Designing a minibinder against a RICIN domain-containing protein

The target was a RICIN domain-containing protein from an unclassified Microbacterium.

Target sequence, possibly a single domain of the protein: GYSQLAASHSGKCLTLRDGKTADGTSYSQWNCGVTSGASYLQFELRPAGTVTIVAEESGKAVGVSGTAAPARQQTITGAASHKWTIVPKPNGKFQLKNVATGACLAVSGSRAAVSTQYCQ

Starting binder sequence: MRRLEFLFRPRDPNLPKPVGFQGLATGAYVVIYREGGRQKAKAVWRYRGRERVLDFDSAAEALAFMAENSDRVREEVRRSQ

A model of the two together, with the target as the first chain:
Amino acid sequence: GYSQLAASHSGKCLTLRDGKTADGTSYSQWNCGVTSGASYLQFELRPAGTVTIVAEESGKAVGVSGTAAPARQQTITGAASHKWTIVPKPNGKFQLKNVATGACLAVSGSRAAVSTQYCQ
Amino acid sequence: MRRLEFLFRPRDPNLPKPVGFQGLATGAYVVIYREGGRQKAKAVWRYRGRERVLDFDSAAEALAFMAENSDRVREEVRRSQ
């Protein structure tokens, strides 16, 4: 089932920009009070201990094209750049580490576009 | 830059629901629920005609378990169908 992924530091949710469904649509941090599918995501199990992160709004995967590149939705192809490892953290938190780049989802501000940065 | 540390926020936090998981076949899922004001989770799948259930202190731990064991879980579910 689909759920929101809320950033623990800001309380905002990983959300498709304007609820758009096209490939290349970026993700940002947005108010979780939205009931639309733009902020609802589910994990799909993939081989070798990885997942795809699929948006309710589009049926498309979260992906990146490089370490500092923005997170964008893409048609599911099985590419490593669309696959993530779930990294548990204390108190029910987790990071998402990209299989292709080894970097984790990140932001530079509370409403900034979501990208990736080396995990710590 | 801040690495995002996420918490699951289910659509209805007061009811047990499968959250953040879609098995490659039906019959494997994670359920998030509240117990004593705390988030808890179960990983659930079928094996040898029985429902396997493992308890976790969080959805993230349950989902990480399912991802790390996905080949085993997928095969067990397939063999139970």

All structures and binding outcomes described here were computed, and none was measured.

Trial 1. With L24→N/L63→R, the binder was predicted to hold the target less firmly than the starting design, which remained the current lead. The binder's loop residue L24 had rested against target L45, and its helix residue L63 against target F43. Neither polar replacement kept a steady contact, and the binder shifted on the target. This patch probably preferred nonpolar partners, although the cost could not be divided between the changes.

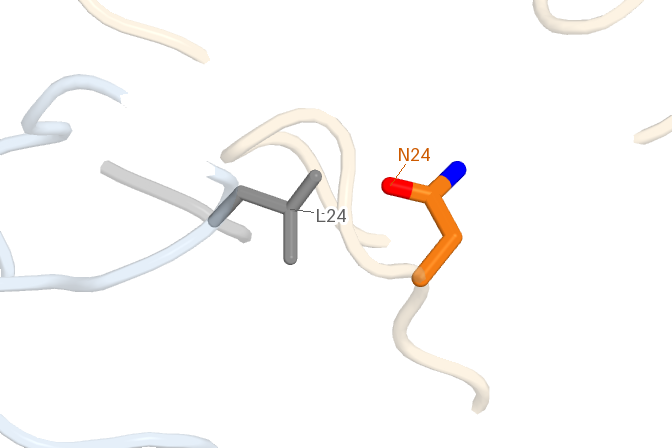
L24→N, with the old binder laid onto the new pose, the old side chain gray and the new one orange; target residues, blue in other close-ups, were too distant to draw. Here and below, any dashes link polar atoms that lie close in one sampled model; only those that persist from model to model count as bonds in the text.

Trial 2. Versus the current lead, the R3→N/G20→R variant was predicted to be the stronger binder, and both changes were carried forward. Binder R3 had lain against target Q117 and Q120 and hydrogen-bonded to the backbone of Y118. N3 kept that bond, added one to the backbone of target Q120 and touched C119. In another binder loop, R20 lost the backbone bonds that glycine had made with target G1 and F43. Neither change was tested alone, so neither could take the credit.

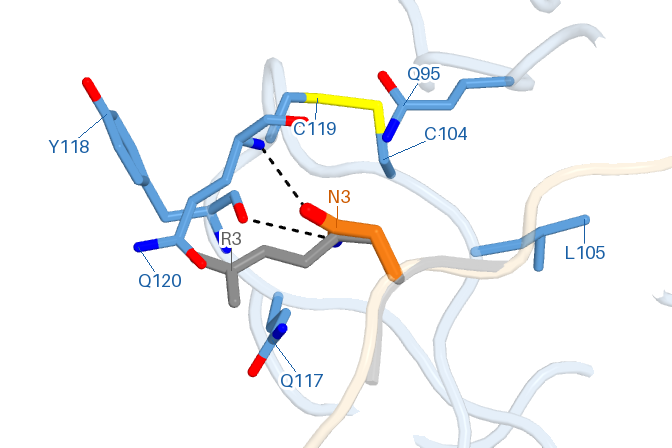
R3→N, with target residues including Q117, Y118, C119 and Q120.

Trial 3. Following M1→Q/R2→F, the binder was expected to bind about as tightly as the current lead, which stayed in place. Binder Q1 kept methionine's contacts with target V107, S108 and Q117, but lost the contact with A106 and a hydrogen bond to Q117. Binder F2 still touched target H9 and bonded to the V107 backbone, and now also leaned on V107. Most of the terminal contacts thus survived.

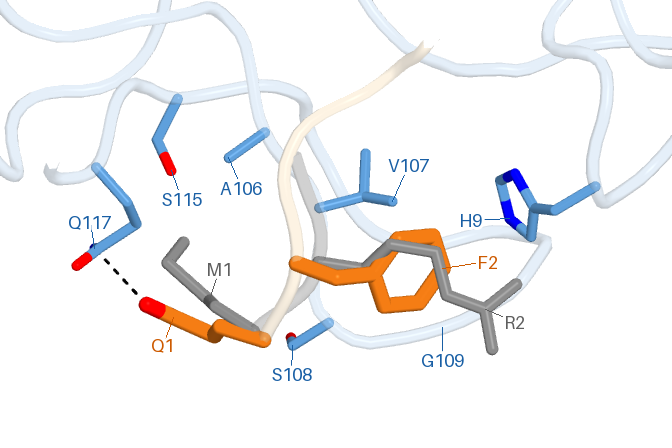
M1→Q/R2→F, with target residues including H9, V107, S108 and Q117.

Trial 4. As I read the prediction, R2→Y made little difference to binding, and it was not kept. Tyrosine preserved arginine's contacts while adding a hydrogen bond to target H9 and packing against V107. Together with the previous trial, this suggested that the backbone bond to target V107, common to all three residues, mattered more than which large side chain was present.

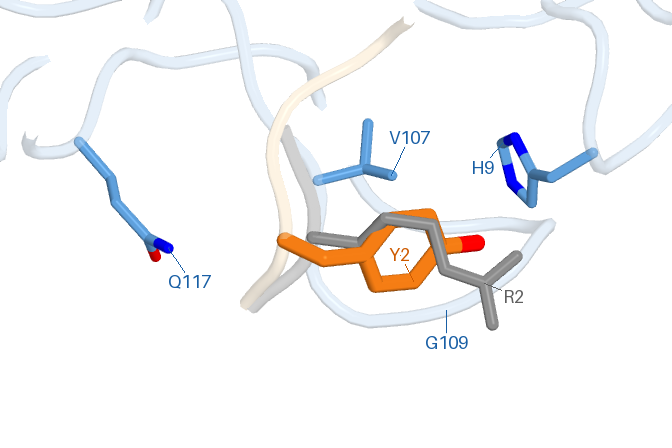
R2→Y, beside target H9, V107, G109 and Q117.

Trial 5. Given A67→H, the variant was expected to fall far short of the current lead in binding the target. Alanine in the binder's helix had sat against target G49. Histidine kept that contact and hydrogen-bonded to the G49 backbone, but nearby binder A64 parted from target I86. The larger ring may have kept the helix from seating closely, at a cost the new bond did not repay.

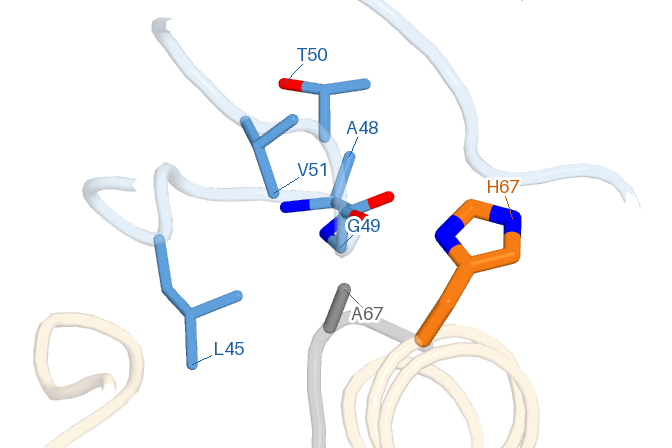
A67→H, beside target L45, A48, G49, T50 and V51.

Trial 6. With S58→E, the modelled binder held the target less firmly. Serine, in a binder loop, had touched target G92, whereas glutamate touched both N91 and G92 and hydrogen-bonded to their backbones. These added contacts did not explain the loss, though drawing a charged group partly out of water could have carried a penalty.

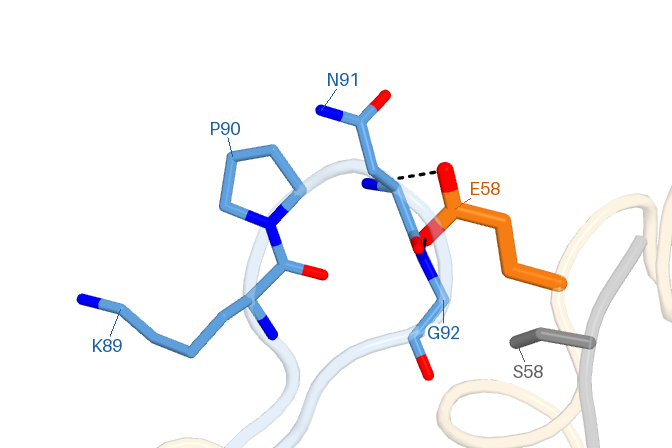
S58→E, beside target K89, P90, N91 and G92.

Trial 7. Versus the current lead, the N3→L variant was computed to be the stronger binder, and it became the new lead. Leucine gave up asparagine's hydrogen bonds to the target backbone at Y118 and Q120, and nestled against Q117, C119 and Q120. Nonpolar packing apparently suited this end of the target better. Distant adjustments may also have contributed: binder V19 gained a contact with target L45 and binder R20 a backbone bond to it, although binder E5 lost its salt bridge to target K93.

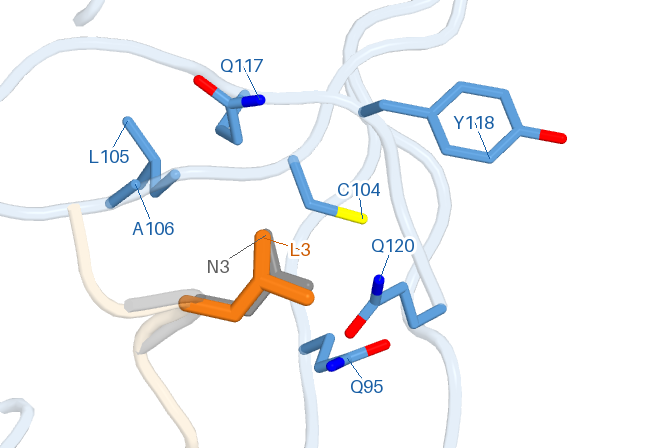
N3→L, with target residues including L105, Q117, Y118 and Q120.

Trial 8. Following L7→T, the binder was predicted to bind far less tightly. Leucine on the binder's strand had reached target S8, G92 and K93. Threonine kept the backbone bond to target A6, but of leucine's packing partners it reached only K93, and neighbouring binder F6 lost touch with target L14. Although threonine generally suits strands, it was probably too short and polar to cover this surface.

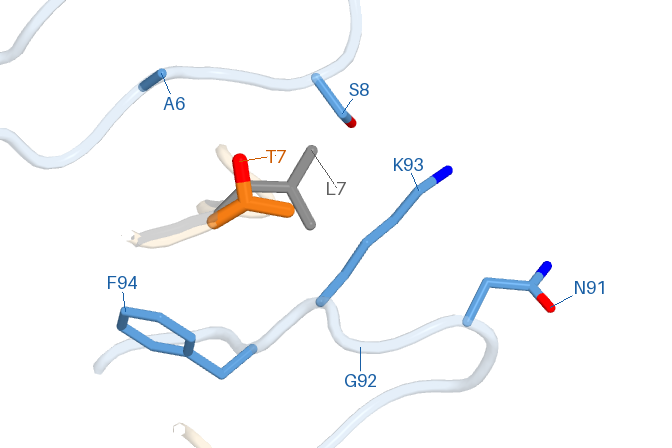
L7→T, with target residues including A6, S8, G92 and K93.

Trial 9. As I read the prediction, R9→K/L15→A was a loss for binding. Binder K9 met target Q4 as arginine had, through both packing and a backbone bond, and binder position 15 had no steady target contact before or after. The direct contacts therefore offered no explanation. Binder P18, V19 and R20 lost contacts with target G1 or L45, so either change might have acted through that loop.

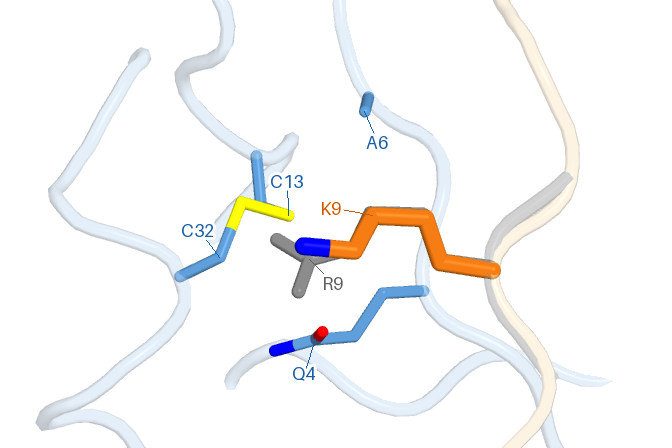
R9→K, beside target Q4, A6, C13 and C32.

Trial 10. Given E5→H/L63→V, the variant was expected to fall short of the current lead in binding. Histidine kept glutamate's backbone bonds to target S8 and its contact with K93, and also reached K89 and Q95. Binder V63 still met target F43 and added I86. Removing a negative charge beside the target's lysines was a plausible cost, but it could not be separated from the helix change.

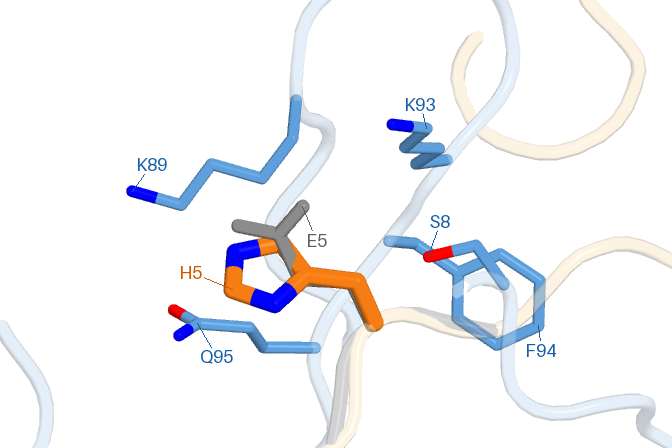
E5→H, beside target S8, K89, K93, F94 and Q95.

Trial 11. With E5→F, the binder was predicted to hold the target less firmly. Like histidine, phenylalanine kept the bonds to target S8 and spread across K89, K93 and Q95, but this time position 5 changed alone. The current lead had no salt bridge here to lose, so glutamate's advantage may have been a looser attraction to the positively charged lysines.

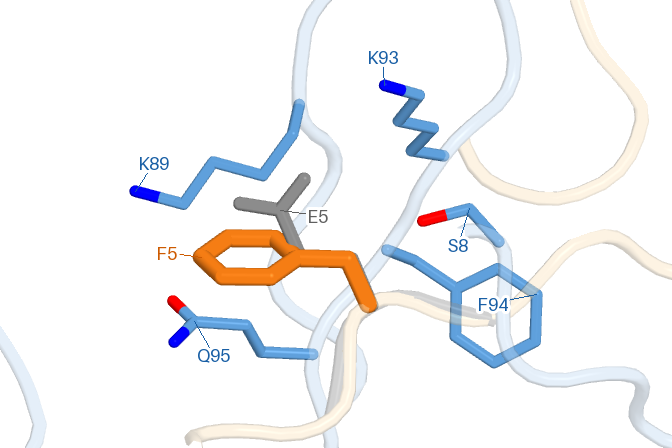
E5→F, beside target S8, K89, K93, F94 and Q95.

Trial 12. Versus the current lead, the E68→T variant was predicted to be the weaker binder. Both side chains at this helix position only grazed target G49, and binder E5 even regained its salt bridge to target K93. The contacts did not account for the result, although threonine's generally poor fit in helices offered one possible cause.

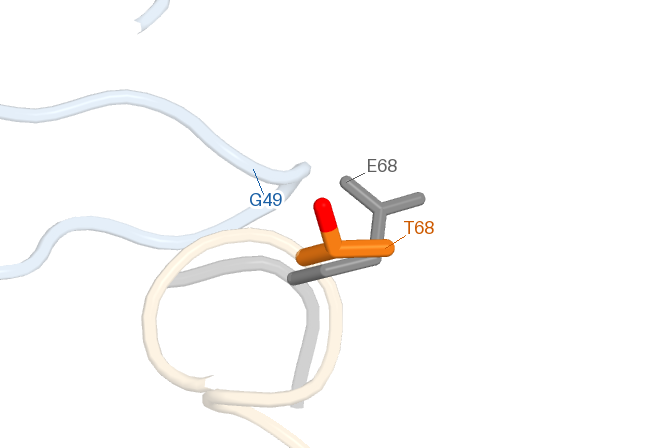
E68→T, beside target G49.

Trial 13. Following F6→Y/G23→S, the binder was expected to bind less tightly. Binder F6 had occupied a hydrophobic pocket formed by target L5, L14, F94, L96 and L105. Tyrosine stayed there, also touching A6 and A7 and hydrogen-bonding to Q29. Binder S23 lost glycine's backbone bond to target E44, and nearby loop residues lost backbone bonds to target L45. Either a hydroxyl in the oily pocket or a disturbed loop could have been responsible.

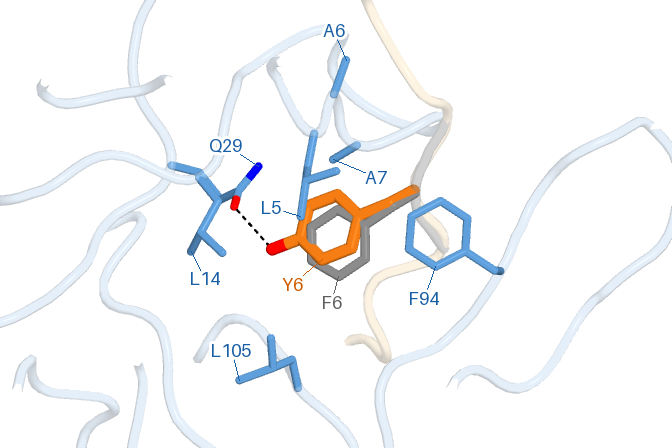
F6→Y, with target residues including L5, L14, Q29, F94 and L105.

Trial 14. As I read the prediction, M66→W was a large loss for binding. Methionine and tryptophan each merely brushed target L45, so direct contacts explained little. Binder P18, V19 and R20 lost contacts with target G1 or L45, and the bulky ring may have upset the binder's own packing around its helix.

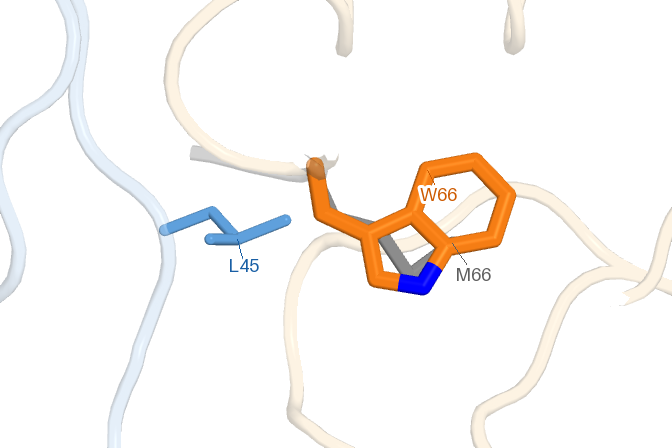
M66→W, beside target L45.

Trial 15. Given F8→L, the variant was expected to surpass the current lead in binding, and the change was kept. Phenylalanine on the binder's strand had touched target S3, L5 and F94, whereas leucine touched only S3, which hardly explained a gain. Elsewhere, binder F21 met target F43, binder Q22 met target Q42, and binder E5 recovered its salt bridge to target K93, while some other contacts lapsed. The smaller side chain perhaps let the surrounding interface settle better.

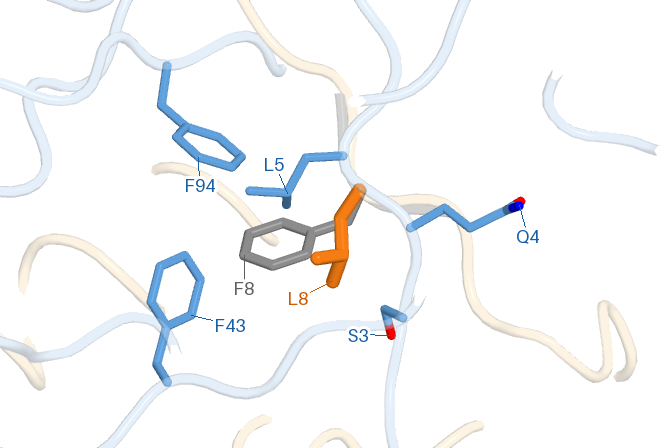
F8→L, beside target S3, Q4, L5, F43 and F94.

Trial 16. With R9→G, the modelled binder held the target less firmly. Arginine had paired its backbone with target Q4, made a further hydrogen bond to it, and lain against Q4 and C32. Glycine kept no steady contact, and binder R11 lost both target Y40 and its salt bridge to E56. The added flexibility probably frayed this end of the binder's strand.

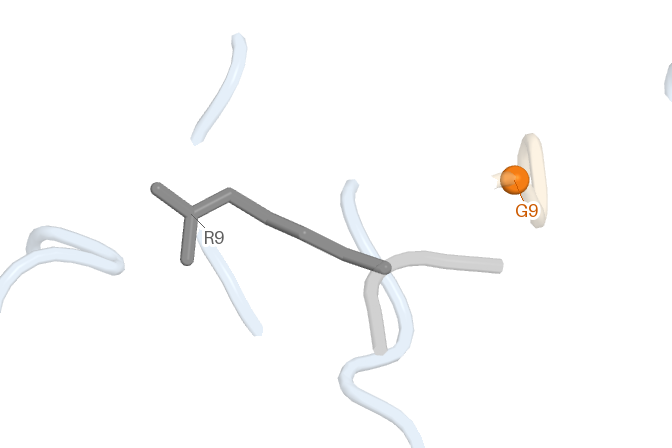
R9→G, with the old binder laid onto the new pose and no target residue near enough to draw.

Trial 17. Versus the current lead, the E5→L/R74→D variant was predicted to be a far weaker binder. Binder L5 kept the backbone bonds to target S8 but could not replace glutamate's salt bridge to K93. On the binder's helix, R74 had stretched along target L45, R46 and P47, whereas the short aspartate made no lasting contact. Both losses probably mattered, in unknown proportions.

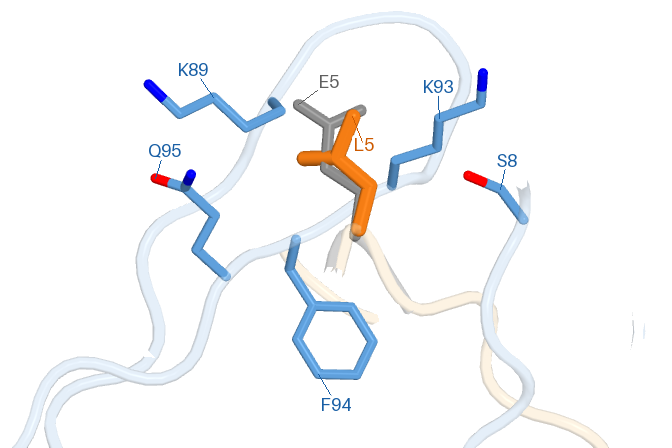
E5→L, beside target S8, K89, K93, F94 and Q95.

The best design overall came from trial 15. It differed from the start by R3→L/F8→L/G20→R and was predicted to bind far better, with a confidently modelled interface.

Final binder sequence: MRLLEFLLRPRDPNLPKPVRFQGLATGAYVVIYREGGRQKAKAVWRYRGRERVLDFDSAAEALAFMAENSDRVREEVRRSQ

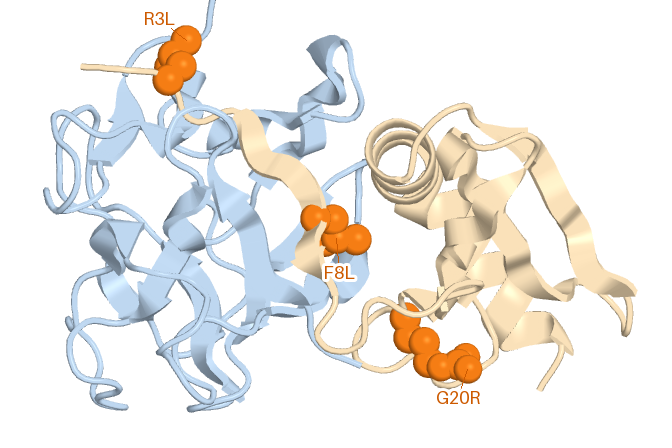
The final complex, with the target pale blue, the binder pale orange and the side chains that differ from the start as orange spheres.

Against this target, the predictions favored an extended binder segment whose backbone at positions 2, 4, 5, 6, 7 and 9 paired with target V107, L105, S8, F94, A6 and Q4, respectively. Along it, they favored leucine at 3 against the target's C-terminus, glutamate at 5 near target K89 and K93, leucine over threonine at 7, leucine over phenylalanine at 8, and arginine at 9. Binder L4, never varied, and F6 supplied hydrophobic packing around target L105, while positions 1 and 2 tolerated the replacements tried.

Beyond that segment, the favored design covered target F43, L45, I86 and P88 with nonpolar binder residues, including F21, L24, L63, A64 and a small A67, and laid binder R74 along target L45 to P47. The predictions disfavored glycine at binder position 9, glutamate at 58, bulky rings at 66 or 67, threonine at 68, and polar residues at 24 and 63 together. On the whole, they favored side chains that fitted the space and preserved the backbone pairing over those that simply added hydrogen bonds or contacts.